# Tuning a nanobody against a DUF1491 protein

The nanobody in this tutorial covers a surface built from strands, a helical stretch and loops, where oily side chains lie among charged ones. That surface belongs to a DUF1491 domain-containing protein from Alphaproteobacteria. All structures and changes in binding here are a computer model's predictions, not measurements.

Target sequence: MSLKAKMIVDIIRWSLERQGIQVYIEHKGDSDAGAIFIKHDKGGGLYDVYHRVNDNNIGKKIQFLKTFKEENLNIFFKKQTDIDGDLWLIEVVSKGFDLHSLFLKQDL

Starting nanobody: QVQLVESGGGLVQAGGSLRLSCAASGFTYSIIFMAWYRQAPGKEREWVAAIRPETGRTKYADSVKGRFTISRDNAKNTVYLQMNSLKPEDTAVYYCYVSGRDDYWGQGTQVTVSA

Predicted starting complex, target first:
């Protein structure tokens, strides 16, 4: 049995907030099994997006999806929420924080 | 290269059933979700059903809920749409859709439901 989605979100928030990084819940998902997306506001209208995947070879993992400009990001997430209203969308706001390396180290 | 191949469309009488298939190949990254859309003549393309591979969660448009079932065969990397109790208003071209790093669309398969 894997961790519930809300627990994973809480772990992500704690890991970042203890480093002084603000984390916002932009879309609250299903606490048990909601899919999880993280957007990293890097400044300048650019966002790195991460998605939690279930990889049969290595288990569940938060992986980098791609970098979006704001307009394209809004289109992407509207499509996601239109057909899955139970997803989590977490916003991380930090120009200089290396979120990619953080997620490489975590086994979530 | 990514390819989506739909099959299973055709002509059927109202009240009948069809099963659509979409075989996905050439993906080198995670699939975020798979869906069926449809487009009737003179109308905009509309969402019909979706499945999220990570969780197995499914969702249906109200107009097809209880009549259509989306499912996935992981071994064949294929998504299905079982369509029961078909109505003339279900007549449309049905498109397979896959969300990943990019959006991918199949070429479509015609479903025609006669009165």
């Amino acid at each position: 049995m894997s961790l519930k989605a809300k627990m994973i979100v809480d772990i992500i928030r704690w890991s970042l907030e203890r480093q002084g990084i603000q984390v916002y819940i932009e879309h609250k998902g299903d606490s048990d099994a909601g899919a999880i997306f993280i957007k990293h506001d890097k400044g300048g209208g650019l966002y790195d997006v991460y998605h939690r995947v279930n990889d049969n070879n290595i288990g569940k993992k938060i992986q980098f999806l791609k970098t979006f400009k704001e307009e394209n990001l809004n289109i992407f997430f509207k499509k996601q929420t239109d057909i899955d209203g139970d997803l989590w969308l977490i916003e991380v706001v930090s120009k200089g924080f290396d979120l990619h390396s953080l997620f490489l180290k975590q086994d979530l | 290269q990514v390819q989506l191949v739909e099959s299973g469309g055709g002509l059927v009488q109202a009240g009948g059933s069809l099963r659509l298939s979409c075989a996905a190949s050439g993906f080198t990254y995670s699939i975020i979700f798979m869906a069926w859309y449809r487009q009737a003549p003179g109308k905009e393309r509309e969402w019909v059903a979706a499945i999220r591979p990570e969780t197995g969660r499914t969702k249906y448009a109200d107009s097809v809920k209880g009549r259509f079932t989306i499912s996935r065969d992981n071994a064949k990397n294929t998504v299905y749409l079982q369509m029961n109790s078909l109505k003339p208003e279900d007549t449309a071209v049905y498109y397979c859709y896959v969300s990943g790093r990019d959006d991918y669309w199949g070429q479509g398969t015609q479903v025609t439901v006669s009165a």

Numbering runs sequentially along each chain, not by an antibody scheme. The binder's Ile32, in the CDR1 loop, rests against the target's Phe37, His51, Leu65 and Phe76. Its Phe33, Trp47, Ala50 and Lys59 gather around target Ile83. In CDR2, Arg52 and Arg57 pair with target Asp84 and Asp86, while in CDR3, Asp102 and Asp103 pair with target Lys66 and Lys79.

Each round mutates the binder and compares it with the working design, the best so far.

## 1. Position 99

What happens when serine 99, in CDR3, is changed to asparagine?

Result: The nanobody is more likely to bind, by the model, and Asn99 joins the working design. Both side chains hydrogen-bond to target Gln80, but the longer amide may allow a better fit. CDR2 also gains contacts: Glu54 pairs with target Arg52, Thr55 meets target Ala35, and Arg57 adds a salt bridge to target Asp84.

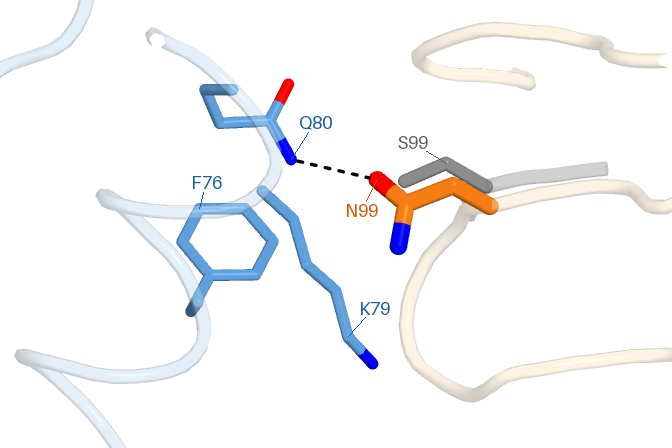
Serine 99 to asparagine, with the old side chain gray, the new one orange and target Phe76, Lys79 and Gln80 blue. These views use one predicted model apiece and draw its polar contacts as dashes; some don't hold up in repeat predictions, and the text doesn't count them.

## 2. Position 100

How does glycine 100 to arginine, also in CDR3, fare?

Result: The model finds binding far less likely, so Gly100 stays. Glycine only grazes target Leu65 and Phe76, and arginine merely grazes Phe76. Binder Arg101 loses its hold on target Lys66, and binder Glu54 its salt bridge. A bulky, charged residue probably disturbs the loop beside this oily patch.

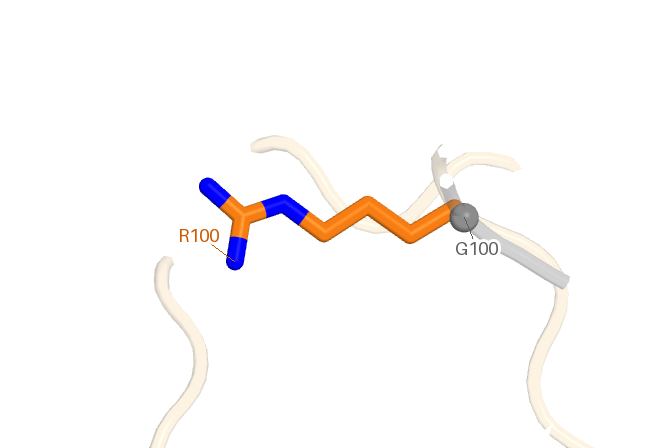
Glycine 100 to arginine, with no target residue near enough to draw.

## 3. Position 30

What does serine 30 to threonine do in CDR1?

Result: By the model, this variant is less likely to bind, and it is dropped. Threonine keeps serine's contact with target Val53 and adds a hydrogen bond to target Gln63. However, binder Glu54, Thr55 and Arg101 each lose a contact. The extra methyl group may shift the binder enough to outweigh the new bond.

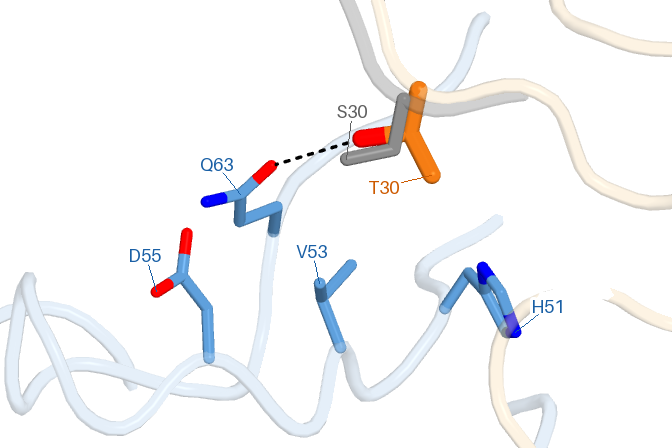
Serine 30 to threonine, near target His51, Val53 and Gln63.

## 4. Positions 52 and 57

What follows from arginine 52 to serine together with arginine 57 to lysine, both in CDR2?

Result: Binding becomes much less likely in the model, and both arginines stay. Binder Arg52 lies against target Ala35 and Phe37, hydrogen-bonds to Gln80 and pairs with Asp84; serine makes no lasting contact. Lys57 keeps the salt bridge to target Asp86 but not to Asp84. Leaving that aspartate without either partner is a plausible cost.

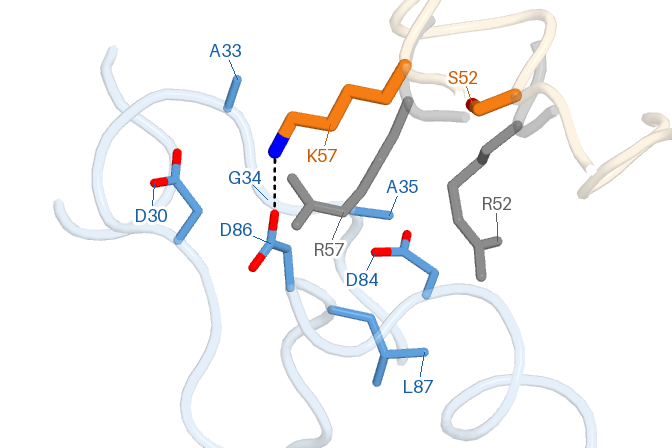
Arginine 52 to serine and arginine 57 to lysine, near target Ala35, Asp84 and Asp86.

## 5. Positions 54 and 101

How about glutamate 54 to aspartate in CDR2, with arginine 101 to aspartate in CDR3?

Result: The pair is far less likely to bind, by the model, and is set aside. The shorter Asp54 trades a salt bridge with target Arg52 for contacts with target His51 and Asn54. Asp101 keeps a backbone hydrogen bond to target Lys66 but loses arginine's packing there and its bond to the Leu65 backbone. Binder Asp102 also releases Lys66. Either mutation could be responsible.

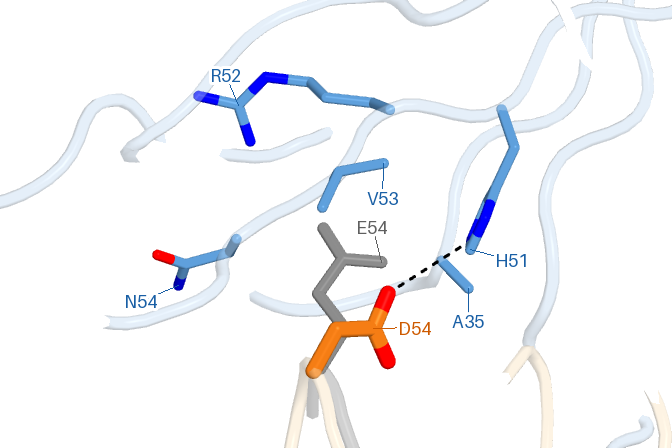
Glutamate 54 to aspartate, near target His51, Arg52 and Asn54.

## 6. Positions 29 and 101

What comes of tyrosine 29 to serine in CDR1, with arginine 101 to glutamate?

Result: The model rates this design more likely to bind, and both mutations are carried forward. Tyr29 only brushes target Gln63, and Ser29 has no steady contact. Glu101 retains just the backbone bond to target Lys66. Binder Ser30 leaves target Val53 and gains a hydrogen bond to His51, while binder Glu54 and Asp102 lose salt bridges. An acid may suit the neighborhood of Lys66, but the contacts do not explain the gain.

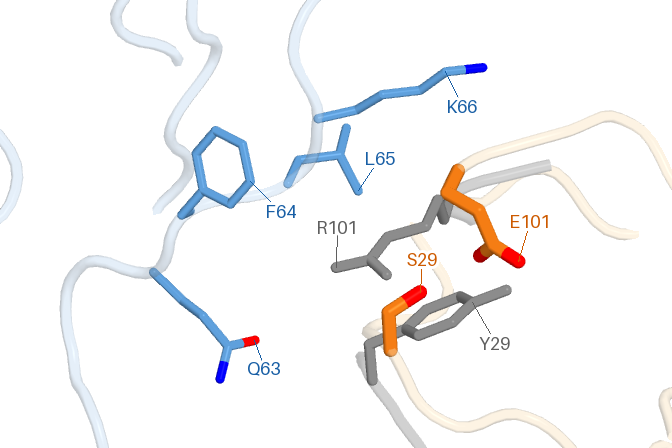
Arginine 101 to glutamate and tyrosine 29 to serine, with target Gln63, Leu65 and Lys66.

## 7. Positions 30 and 57

What is the effect of serine 30 to leucine plus arginine 57 to serine?

Result: The modelled likelihood of binding falls sharply, so neither is kept. Leu30 exchanges hydrogen bonds to target His51 and Gln63 for packing against His51, Val53 and Leu65. Ser57, short and neutral, forfeits the salt bridges to target Asp84 and Asp86. The added oily contact seems a poor trade for these polar links.

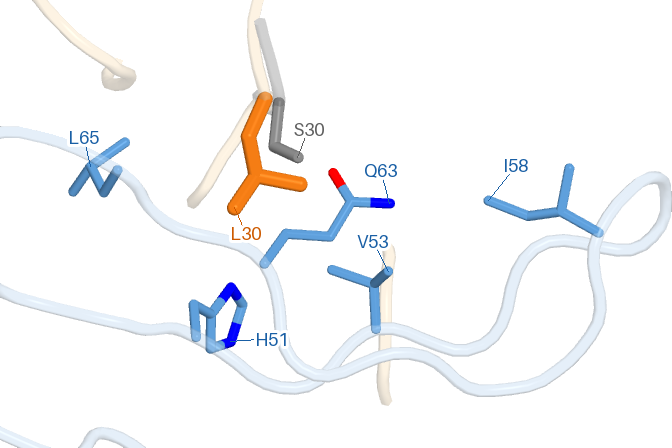
Serine 30 to leucine, near target His51, Val53, Gln63 and Leu65.

## 8. Positions 32 and 103

How does the binder take isoleucine 32 to aspartate in CDR1, with aspartate 103 to alanine in CDR3?

Result: It is far less likely to bind, by the model, and the working design stands. The variant cannot be placed reliably, so its contacts are unknown. Presumably a charge is unwelcome where Ile32 meets target Phe37, Leu65 and Phe76, and alanine cannot replace Asp103's salt bridge to target Lys79.

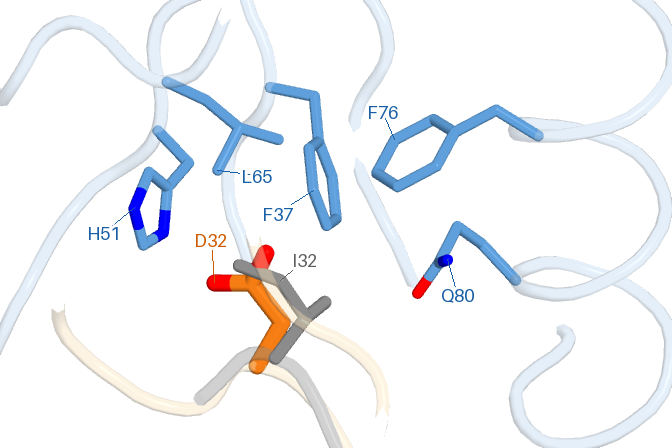
Isoleucine 32 to aspartate, laid onto the earlier design's pose, with target Phe37, His51, Leu65 and Phe76.

## 9. Positions 52 and 57

What happens with arginine 52 to valine and arginine 57 to lysine?

Result: The model makes this variant less likely to bind, and the arginines remain. Lys57 holds both target Asp84 and Asp86 this time. Val52 touches only Asp84, with no salt bridge and no bond to target Gln80. That points toward position 52 as the cause, though the pair cannot prove it.

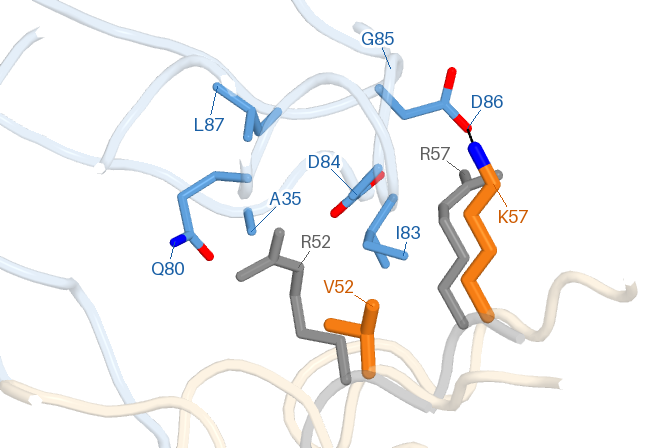
Arginine 52 to valine and arginine 57 to lysine, near target Gln80, Asp84 and Asp86.

## 10. Position 54

What does glutamate 54 to leucine do?

Result: Binding is much less likely, by the model, so Glu54 stays. Leucine still lies against target Val53 and Asn54 but loses target Arg52, and binder Ser30 loses its bond to target His51. An oily side chain probably fits badly near the target's charged Arg52 and Lys60.

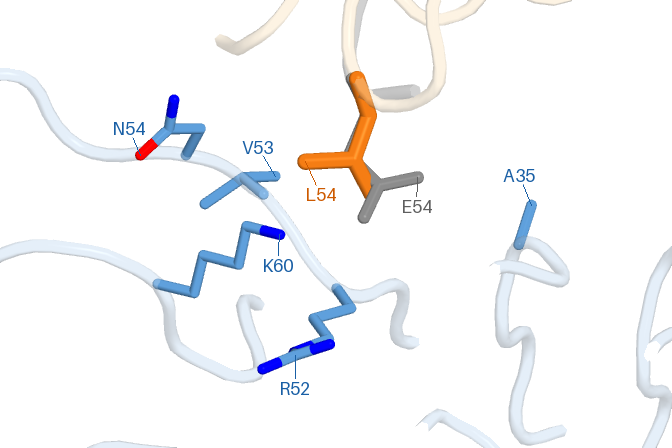
Glutamate 54 to leucine, near target Arg52, Val53, Asn54 and Lys60.

## 11. Position 52

How does arginine 52 to leucine fare on its own?

Result: The model judges it far less likely to bind, and it is discarded. Of arginine's contacts, leucine keeps only packing against target Asp84, and binder Ser30 loses both hydrogen bonds. This single mutation isolates the value of binder Arg52, which likely comes from combining reach, charge and hydrogen bonding.

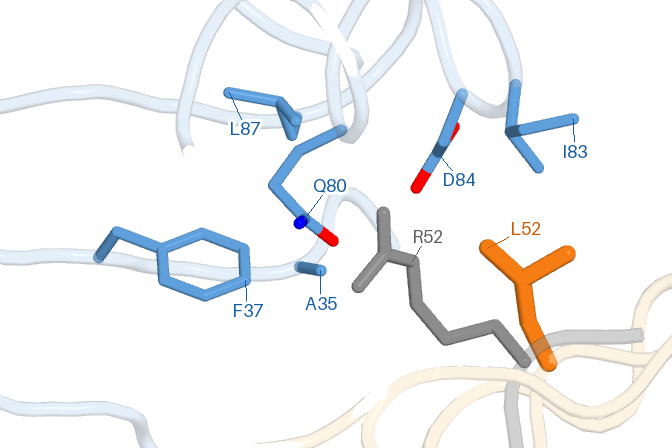
Arginine 52 to leucine, with target Ala35, Phe37, Gln80 and Asp84.

## 12. Positions 33 and 59

What follows from phenylalanine 33 to methionine in CDR1, with lysine 59 to arginine in CDR2?

Result: The chance of binding drops steeply in the model, and neither mutation survives. Phe33 spans target Lys79, Gln80 and Ile83, whereas methionine reaches only Ile83. Arg59 gains salt bridges to target Asp84 and Asp86, but binder Arg57 loses its bridge to Asp84 and gains one to target Asp30. The arginines may compete, or the flat ring may be missed.

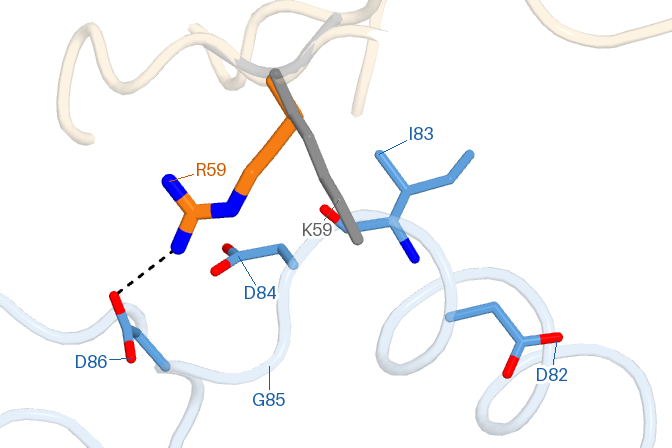
Lysine 59 to arginine, near target Asp82, Ile83, Asp84 and Asp86.

## 13. Positions 97 and 99

What comes of tyrosine 97 to tryptophan with asparagine 99 to arginine, both in CDR3?

Result: By the model, the binder is much less likely to bind, so the working design is unchanged. No trustworthy placement emerges. Before the change, Tyr97 skims target Lys79 and Asn99 hydrogen-bonds to target Gln80. Two larger residues may crowd the helix, and arginine brings positive charge near Lys79.

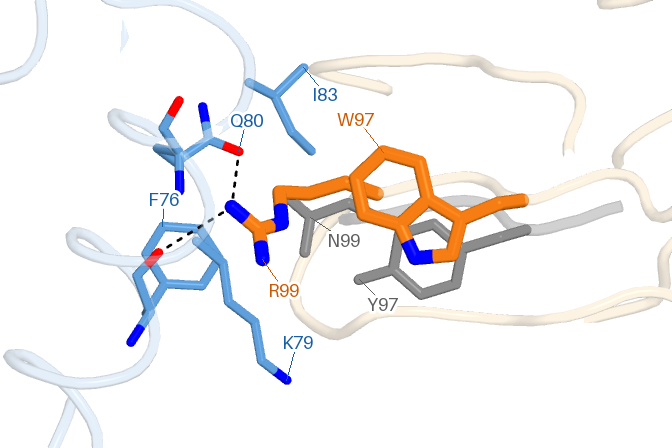
Asparagine 99 to arginine and tyrosine 97 to tryptophan, with target Phe76, Lys79 and Gln80.

## 14. Positions 32 and 100

What is the effect of isoleucine 32 to valine plus glycine 100 to serine?

Result: This design is far more likely to bind, by the model, and becomes the working design. Valine keeps isoleucine's contacts with target Phe37, His51, Leu65 and Phe76. Serine, like glycine, only skirts Leu65 and Phe76. Elsewhere, binder Glu54 pairs with target Lys60, and binder Glu101 settles against target Leu65 and Lys66. A smaller oily residue may seat better, or serine may steady CDR3; neither can take sole credit.

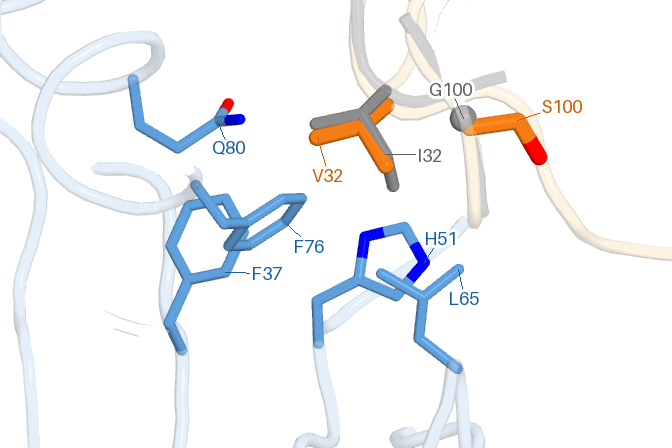
Isoleucine 32 to valine and glycine 100 to serine, with target Phe37, His51, Leu65 and Phe76.

## 15. Positions 54 and 101

How about glutamate 54 to serine with glutamate 101 to aspartate?

Result: The model finds it about as likely to bind, and the working design keeps its glutamates. Ser54 loses the salt bridge to target Lys60 and makes only glancing contacts. Asp101 keeps the backbone bond to target Lys66 but no longer packs against it or Leu65. These lost contacts appear dispensable here.

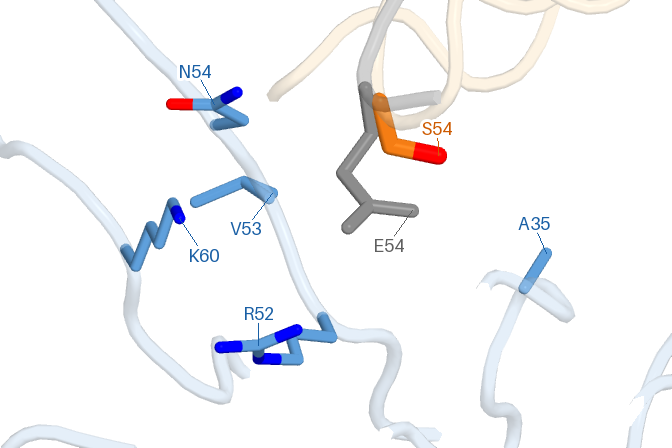
Glutamate 54 to serine, near target Arg52, Val53, Asn54 and Lys60.

## 16. Positions 30 and 31

What happens with serine 30 to leucine and isoleucine 31 to leucine, both in CDR1?

Result: The variant is less likely to bind, by the model, and is not adopted. Leu30 replaces hydrogen bonds to target His51 and Gln63 with packing against those residues and Val53. Leu31 loses isoleucine's faint touch on His51, and binder Val32 also loses His51. As in rounds 3 and 7, extra bulk at position 30 may unsettle the fit.

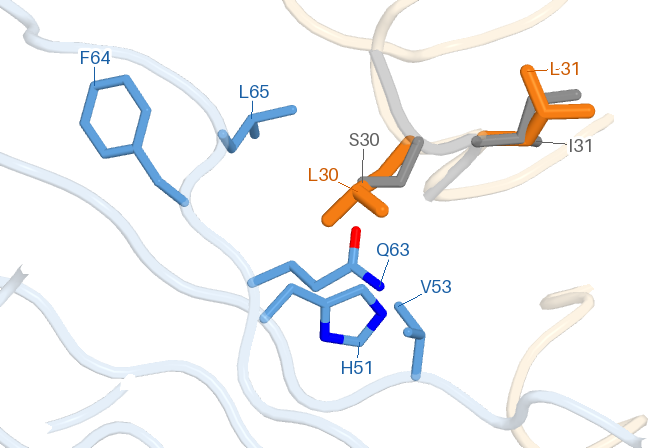
Serine 30 to leucine and isoleucine 31 to leucine, with target His51, Val53 and Gln63.

## What this target wants

The best design comes from round 14 and carries Ser29, Val32, Asn99, Ser100 and Glu101. The model places it confidently and finds it far more likely to bind than the starting nanobody.

Final nanobody: QVQLVESGGGLVQAGGSLRLSCAASGFTSSIVFMAWYRQAPGKEREWVAAIRPETGRTKYADSVKGRFTISRDNAKNTVYLQMNSLKPEDTAVYYCYVNSEDDYWGQGTQVTVSA

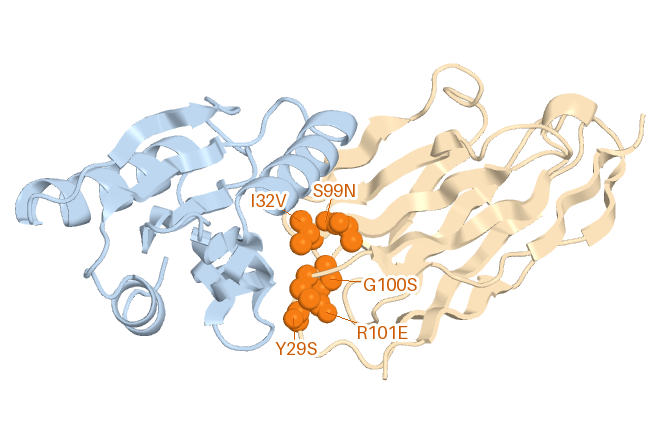
The final complex, with the target pale blue, the binder pale orange and side chains that differ from the start as orange spheres.

The predictions favor a compact oily residue at binder position 32, against target Phe37, Leu65 and Phe76. The best design also keeps Phe33, Trp47, Ala50 and Lys59 around target Ile83. The acidic loop holding target Asp84 and Asp86 suits positive partners: arginine at 52, where every replacement tried lowers predicted binding, and probably a basic residue at 57.

Modest polar side chains are favored at binder positions 30, 99 and 100, with Ser30 bonding to target His51 and Gln63, and Asn99 to target Gln80. Acids at 101 and 103 sit by target Lys66 and Lys79, and position 54 appears to accept glutamate or serine.

The predictions argue against extra bulk at 30, leucine at 52 or 54, and arginine at 100. Evidence against a charge at 32 or larger residues at 97 and 99 comes only from paired mutations. A new contact helps little, it seems, if it displaces those already in place.